# A nanobody against a PqqD family protein

The target was a PqqD family protein from Bdellovibrionota: MNPKIKSNISWQRIEDEVLIMDTAYQKKAHSLNSTASFIWEHCNGTNSIEDIAKLLSDNYETNLAESTEDVKEVINQLKSFDLLESF

The starting nanobody, numbered sequentially along the chain: QVQLQESGGGLVQSGGSLRLSCAASRNINFKLGVGWYRQAPGNQRELVASIASDGTINYVDSVKGRFTISRDIAENTVYLQMNSLNPEDTAVYYCKGPQLLRFMTVYYWGKGTQVTVSS

Structure prediction before any mutation:
Amino acid sequence: MNPKIKSNISWQRIEDEVLIMDTAYQKKAHSLNSTASFIWEHCNGTNSIEDIAKLLSDNYETNLAESTEDVKEVINQLKSFDLLESF
Amino acid sequence: QVQLQESGGGLVQSGGSLRLSCAASRNINFKLGVGWYRQAPGNQRELVASIASDGTINYVDSVKGRFTISRDIAENTVYLQMNSLNPEDTAVYYCKGPQLLRFMTVYYWGKGTQVTVSS
């Protein structure tokens, strides 16, 4: 299962955080913290949750078990806001 | 669910005043920041006034000295006092406020309130 950002989502990185805009004025915008921003930028359809968790643990000097739980939580939140392709 | 509701719009003559209110559900935390935006037909939505999390207040140049943004944290309500209105201020006015989650801040818009300034 490889998470992928919906192609119609407008977003940009400002410093260490990603800002997600809904171009259809869906009454929401999102400012991701540094952890979620890292995860978001790796949701390209080619990385598994396990791949992203490994990358996160390596880059933020955190253990893999905690990184895996954080990735799962972030992915679930992004999915609940309809920001990811179906999977 | 999370809601923002604007009120206080209406029809007013040029030179008049209106006071907009934005009441928010408990999940919105105006202490983290808030903004008023407006949109005239055929235009993009533009920032009018904002309060940042550190309390810094900003206004777009066209409203400076005429509009005042304020907030009542205890009532979870934000206000926009609009004085010396002119026809260029005619628009739908929207409030925008944040919900803080563990990994992100989600910004919500209200439904808007119409302000019409006659010449």

All structures and binding effects here were computed, not measured, and may be mistaken.

## CDR3 against the helices and strand

The first candidate combined F103W and T105S in the binder's CDR3. F103 lay against target N33, T35, D70, E73 and V74, while the backbones of F103 and T105 hydrogen-bonded to target N33 and S31, respectively. With these substitutions, the binder was predicted to hold the target less firmly. Both backbone bonds survived, and W103 reached Q77 and hydrogen-bonded to E73 but stopped packing against N33. The larger ring may have fitted less well, though T105S could also have contributed.

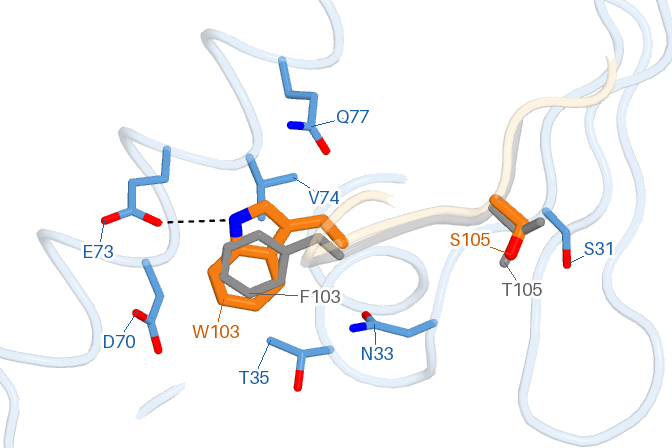
F103W and T105S near target S31, N33, E73 and Q77, with old side chains gray, new ones orange and target residues blue. Each close-up shows one of several predicted models, with close polar atoms joined by dashes; some don't hold up in repeat predictions, and the text doesn't count them.

Next, F103L was paired with Y107F. Binder Y107 rested on the target's strand at A29, sharing a backbone hydrogen bond with it. The variant behaved as a badly compromised binder in the prediction. It could not be placed reliably on the target, so the substitutions' effects could not be separated.

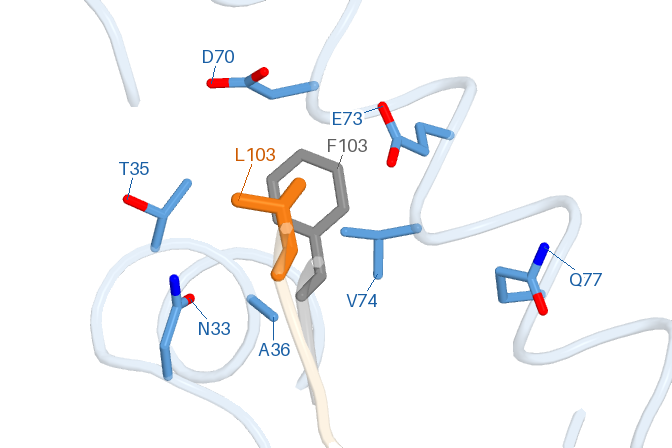
F103L near target N33, T35, D70, E73 and V74.

F103S and Y107Q put polar side chains at the same helix and strand contacts. Predicted affinity was far lower than for the starting design. The binding mode was again uncertain; removing both rings plausibly took away too much packing surface.

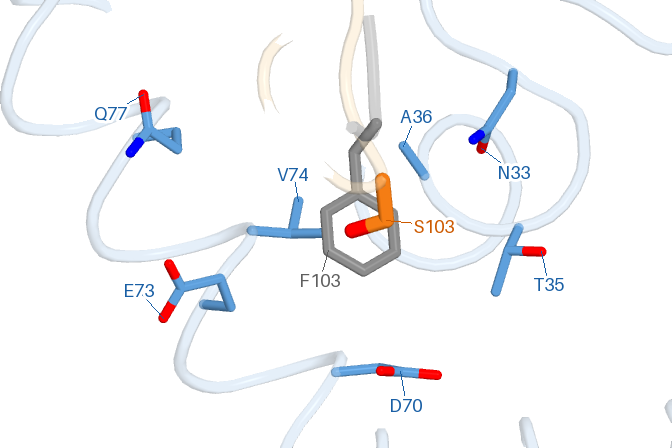
F103S near target N33, T35, D70, E73 and V74.

V106T altered a CDR3 residue touching target K28, H30 and F81. I read the prediction as a gain for binding, and this became the best design so far. T106 hydrogen-bonded to H30 and still touched H30 and F81, although its K28 contact and binder R102's bond to target N33 disappeared. Threonine probably suited the site by adding a hydroxyl to a valine-like shape.

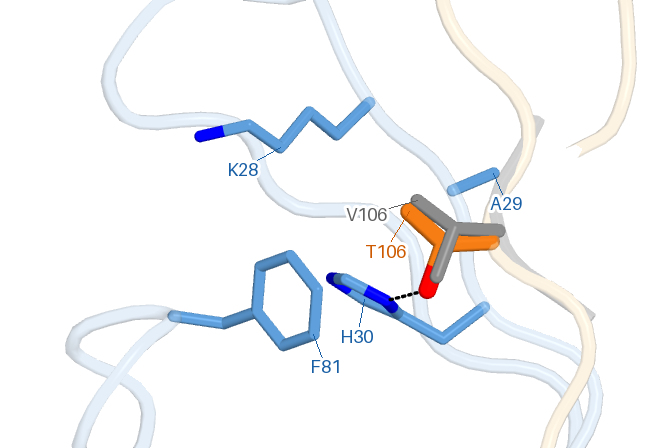
V106T near target K28, A29, H30 and F81.

## CDR1, CDR2 and the CDR3 aromatics

V34A in CDR1 and A52T in CDR2 changed residues with no steady target contact. Through this pair the binder's predicted affinity rose, and both were carried forward with V106T. Neither new residue engaged the target, but binder W109 gained packing against target K28 and A29, while binder R45 neared the like-charged target K27. An indirect shift in loop position is possible, but the contacts left the cause unclear.

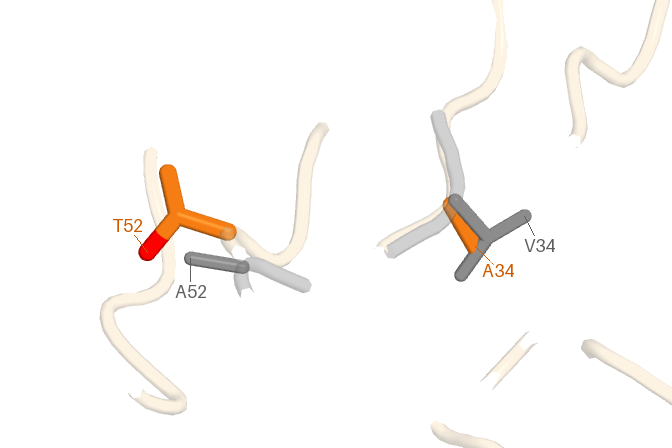
V34A and A52T, with no target residue close enough to draw.

F103L and Y107M replaced the rings at target V74 and A29 with aliphatic side chains. With them, the binder was modelled as holding the target far less firmly than the best design so far. No dependable arrangement emerged, suggesting that hydrophobicity alone was insufficient at one or both positions.

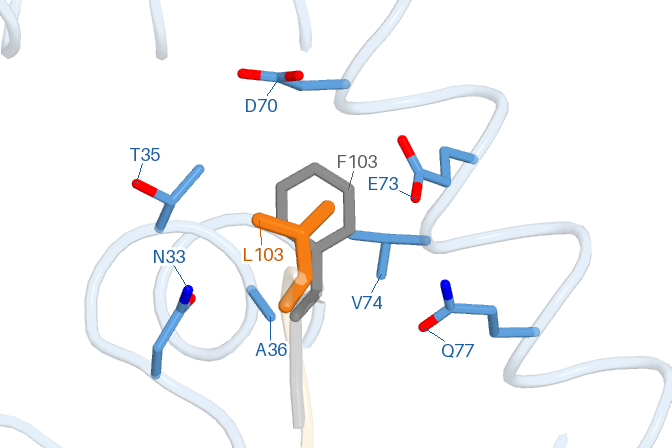
F103L near target N33, T35, D70, E73 and V74.

R102N and Y108R came next. Binder R102 formed salt bridges with target D70 and E73, and Y108 lay against target K28. The variant behaved as a much poorer binder in the model. N102 managed only a hydrogen bond to E73, R108 merely grazed F81, and binder W109 lost its backbone bond to target K27. Losing the charge pairing and introducing a positive charge near target lysines could each have hurt.

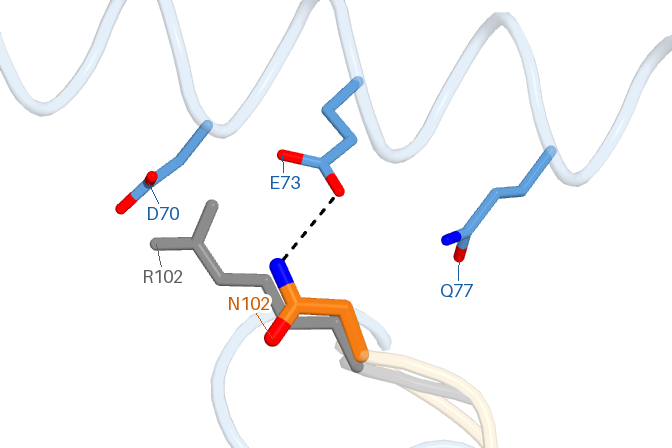
R102N near target D70, E73 and Q77.

F103S and Y107N placed small polar groups where the rings had met the helices and A29. Computed affinity was far below that of the best design so far. The complex was too uncertain to interpret, as in every candidate that changed both positions.

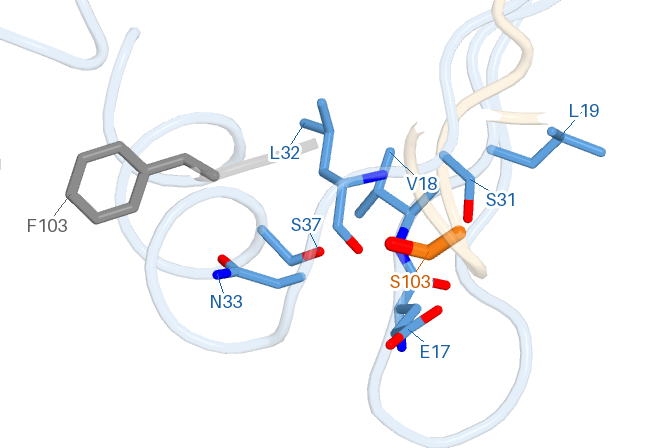
F103S laid onto the earlier design's pose, with target E17, V18, L19, S31, L32, N33 and S37.

## The flanks of the CDR3 contact

L101I and Y108R changed the binder's contacts with target F81 and K28, respectively. To my eye, the prediction was a heavy loss for binding. I101 kept F81 and added Q77, but R108 left K28, and W109 again lost its backbone bond to K27. That pattern in both Y108R candidates suggested that arginine disturbed this end of the strand pairing, though it was never tested alone.

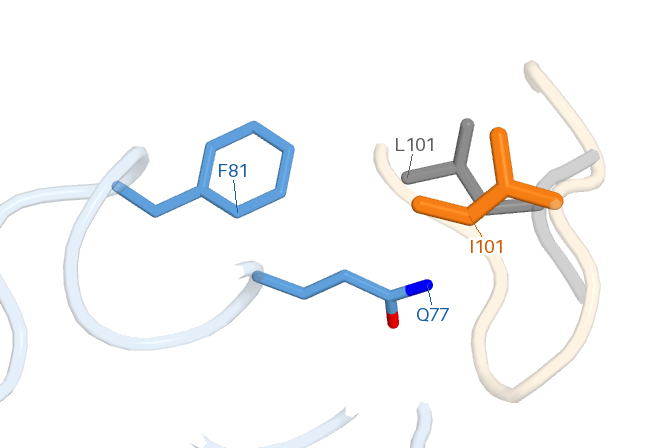
L101I near target Q77 and F81.

R102Q and Y107H altered the salt bridges to target D70 and E73 and the contact with A29. These substitutions sent predicted affinity sharply down. Q102 only brushed N33, E73 and Q77, and H107 kept the backbone bond to A29 without the packing. Either the missing charge or the smaller ring could have been responsible.

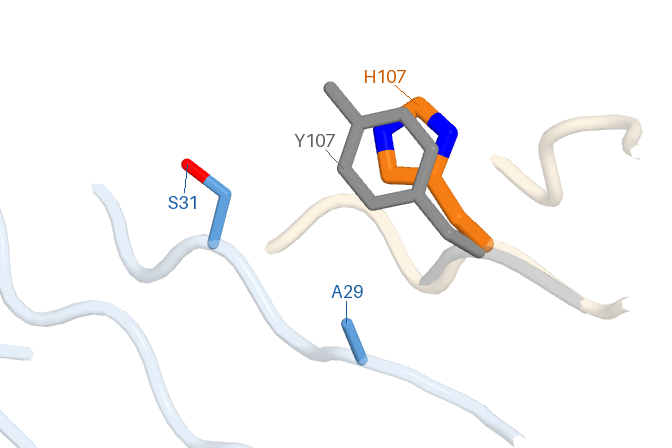
Y107H near target A29 and S31.

## Position 103 and the surrounding loops

F103L was then made alone, at the site lined by target N33, T35, D70, E73 and V74. With leucine there, the binder was expected to hold the target much less firmly. L103 kept the backbone bond to N33 but lost T35 and E73, and binder W109 slipped off target K28 and A29. Leucine apparently could not cover the surface that the flat ring had.

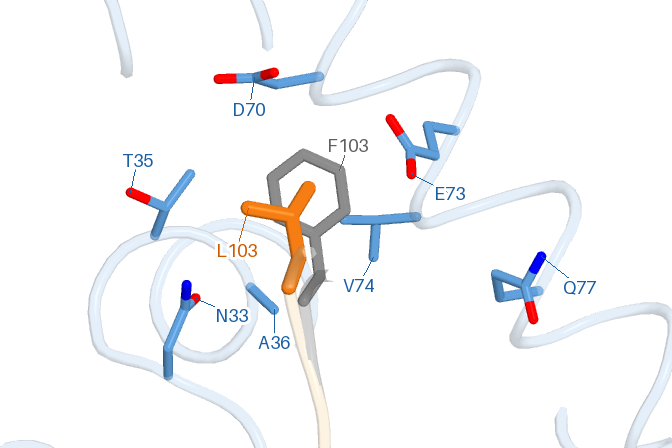
F103L near target N33, T35, D70, E73 and V74.

S53A in CDR2 and Q99E in CDR3 changed residues lacking steady target contacts. The variant behaved as an improved binder in the prediction and became the best design so far. Neither new side chain engaged the target, while binder L101 gained target Q77 and W109 stopped packing against K27. These small shifts did not explain the gain.

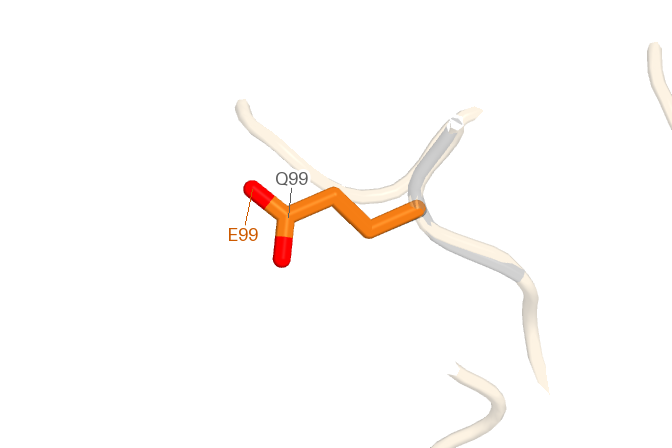
Q99E, with no target residue close enough to draw.

L101I and R102L changed neighbours that had touched target Q77 and F81 and paired with D70 and E73, respectively. Predicted affinity was far lower than for the best design so far. The salt bridges vanished, both new residues contacted Q77, and binder F103 lost T35 and D70. The loop seemed to have slid, perhaps for want of its charged anchor.

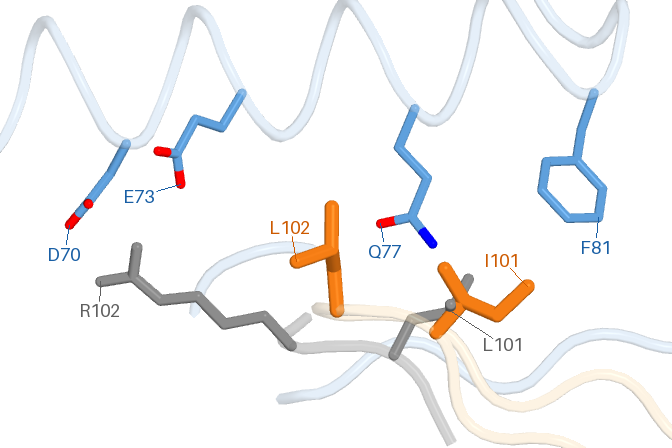
L101I and R102L near target D70, E73, Q77 and F81.

F103K put a positive charge where the ring had touched target D70, E73 and V74. As I see it, this was a large predicted loss for binding. K103 formed a salt bridge with D70 but gave up packing against N33, T35 and E73. The charge pair apparently could not replace the ring's fit.

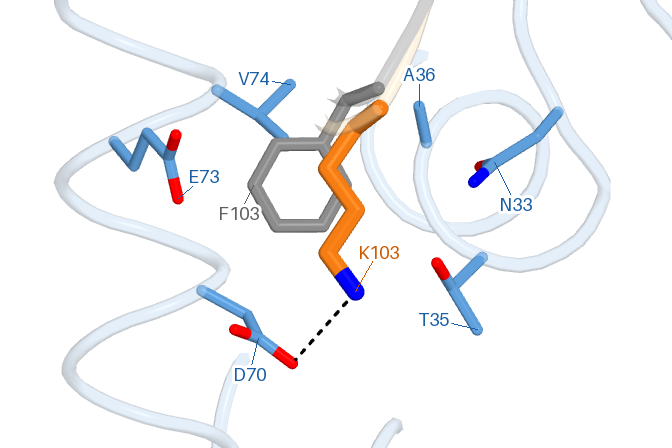
F103K near target N33, T35, D70, E73 and V74.

M104L was combined with the reversion T106V. Binder M104 nestled against target L32, Q77 and F81, and T106 hydrogen-bonded to H30. Through this pair, computed affinity fell steeply. No trustworthy placement was found. Because valine had been compatible with the starting complex, the branched leucine was the likelier cause, though it was not isolated.

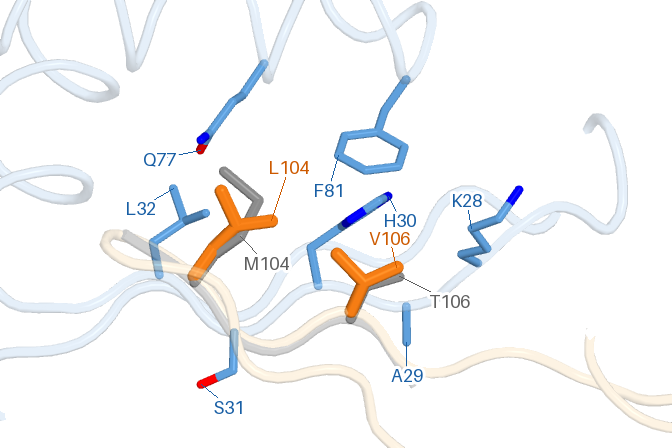
M104L and T106V near target H30, L32, Q77 and F81.

F103D replaced the ring beside target D70, E73 and V74 with a short acid. With it, the binder was predicted to hold the target far less firmly. D103 hydrogen-bonded to N33 and Q77 but packed only against V74. Lost surface and repulsion from the target's acids probably outweighed those bonds.

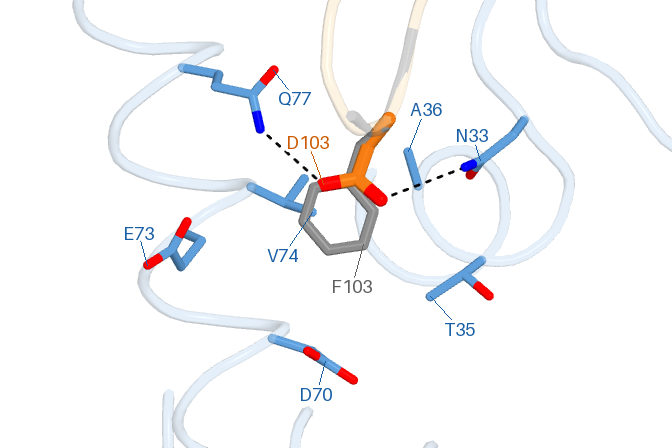
F103D near target N33, D70, E73, V74 and Q77.

## The interface as a whole

The best design carried V34A, A52T, S53A, Q99E and V106T. Its modelled interface was confident, and its predicted binding was far better than the start's.

Its sequence: QVQLQESGGGLVQSGGSLRLSCAASRNINFKLGAGWYRQAPGNQRELVASITADGTINYVDSVKGRFTISRDIAENTVYLQMNSLNPEDTAVYYCKGPELLRFMTTYYWGKGTQVTVSS

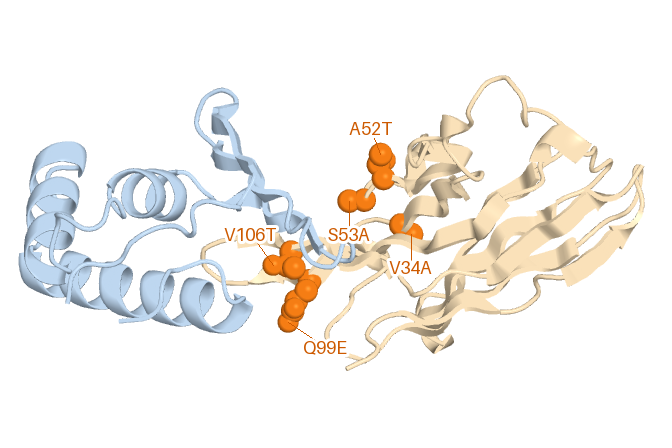
The final complex, target pale blue and binder pale orange, with side chains that differ from the start as orange spheres.

The predictions favored an extended CDR3 whose backbone, at binder positions 103, 105, 107 and 109, paired with target N33, S31, A29 and K27. Position 103 needed phenylalanine against the helices: leucine, lysine and aspartate each cost heavily alone. Position 106 preferred threonine to valine, probably for its hydrogen bond to target H30.

Evidence from paired substitutions also favored keeping binder R102 against target D70 and E73, hydrophobic L101 and M104 around target F81, and aromatic Y107 and Y108 over target A29 and K28. The four retained substitutions outside the contact surface helped as pairs, for unclear reasons. The predictions argued against removing the charge at 102, putting arginine at 108, or trading the ring at 103 for new polar bonds.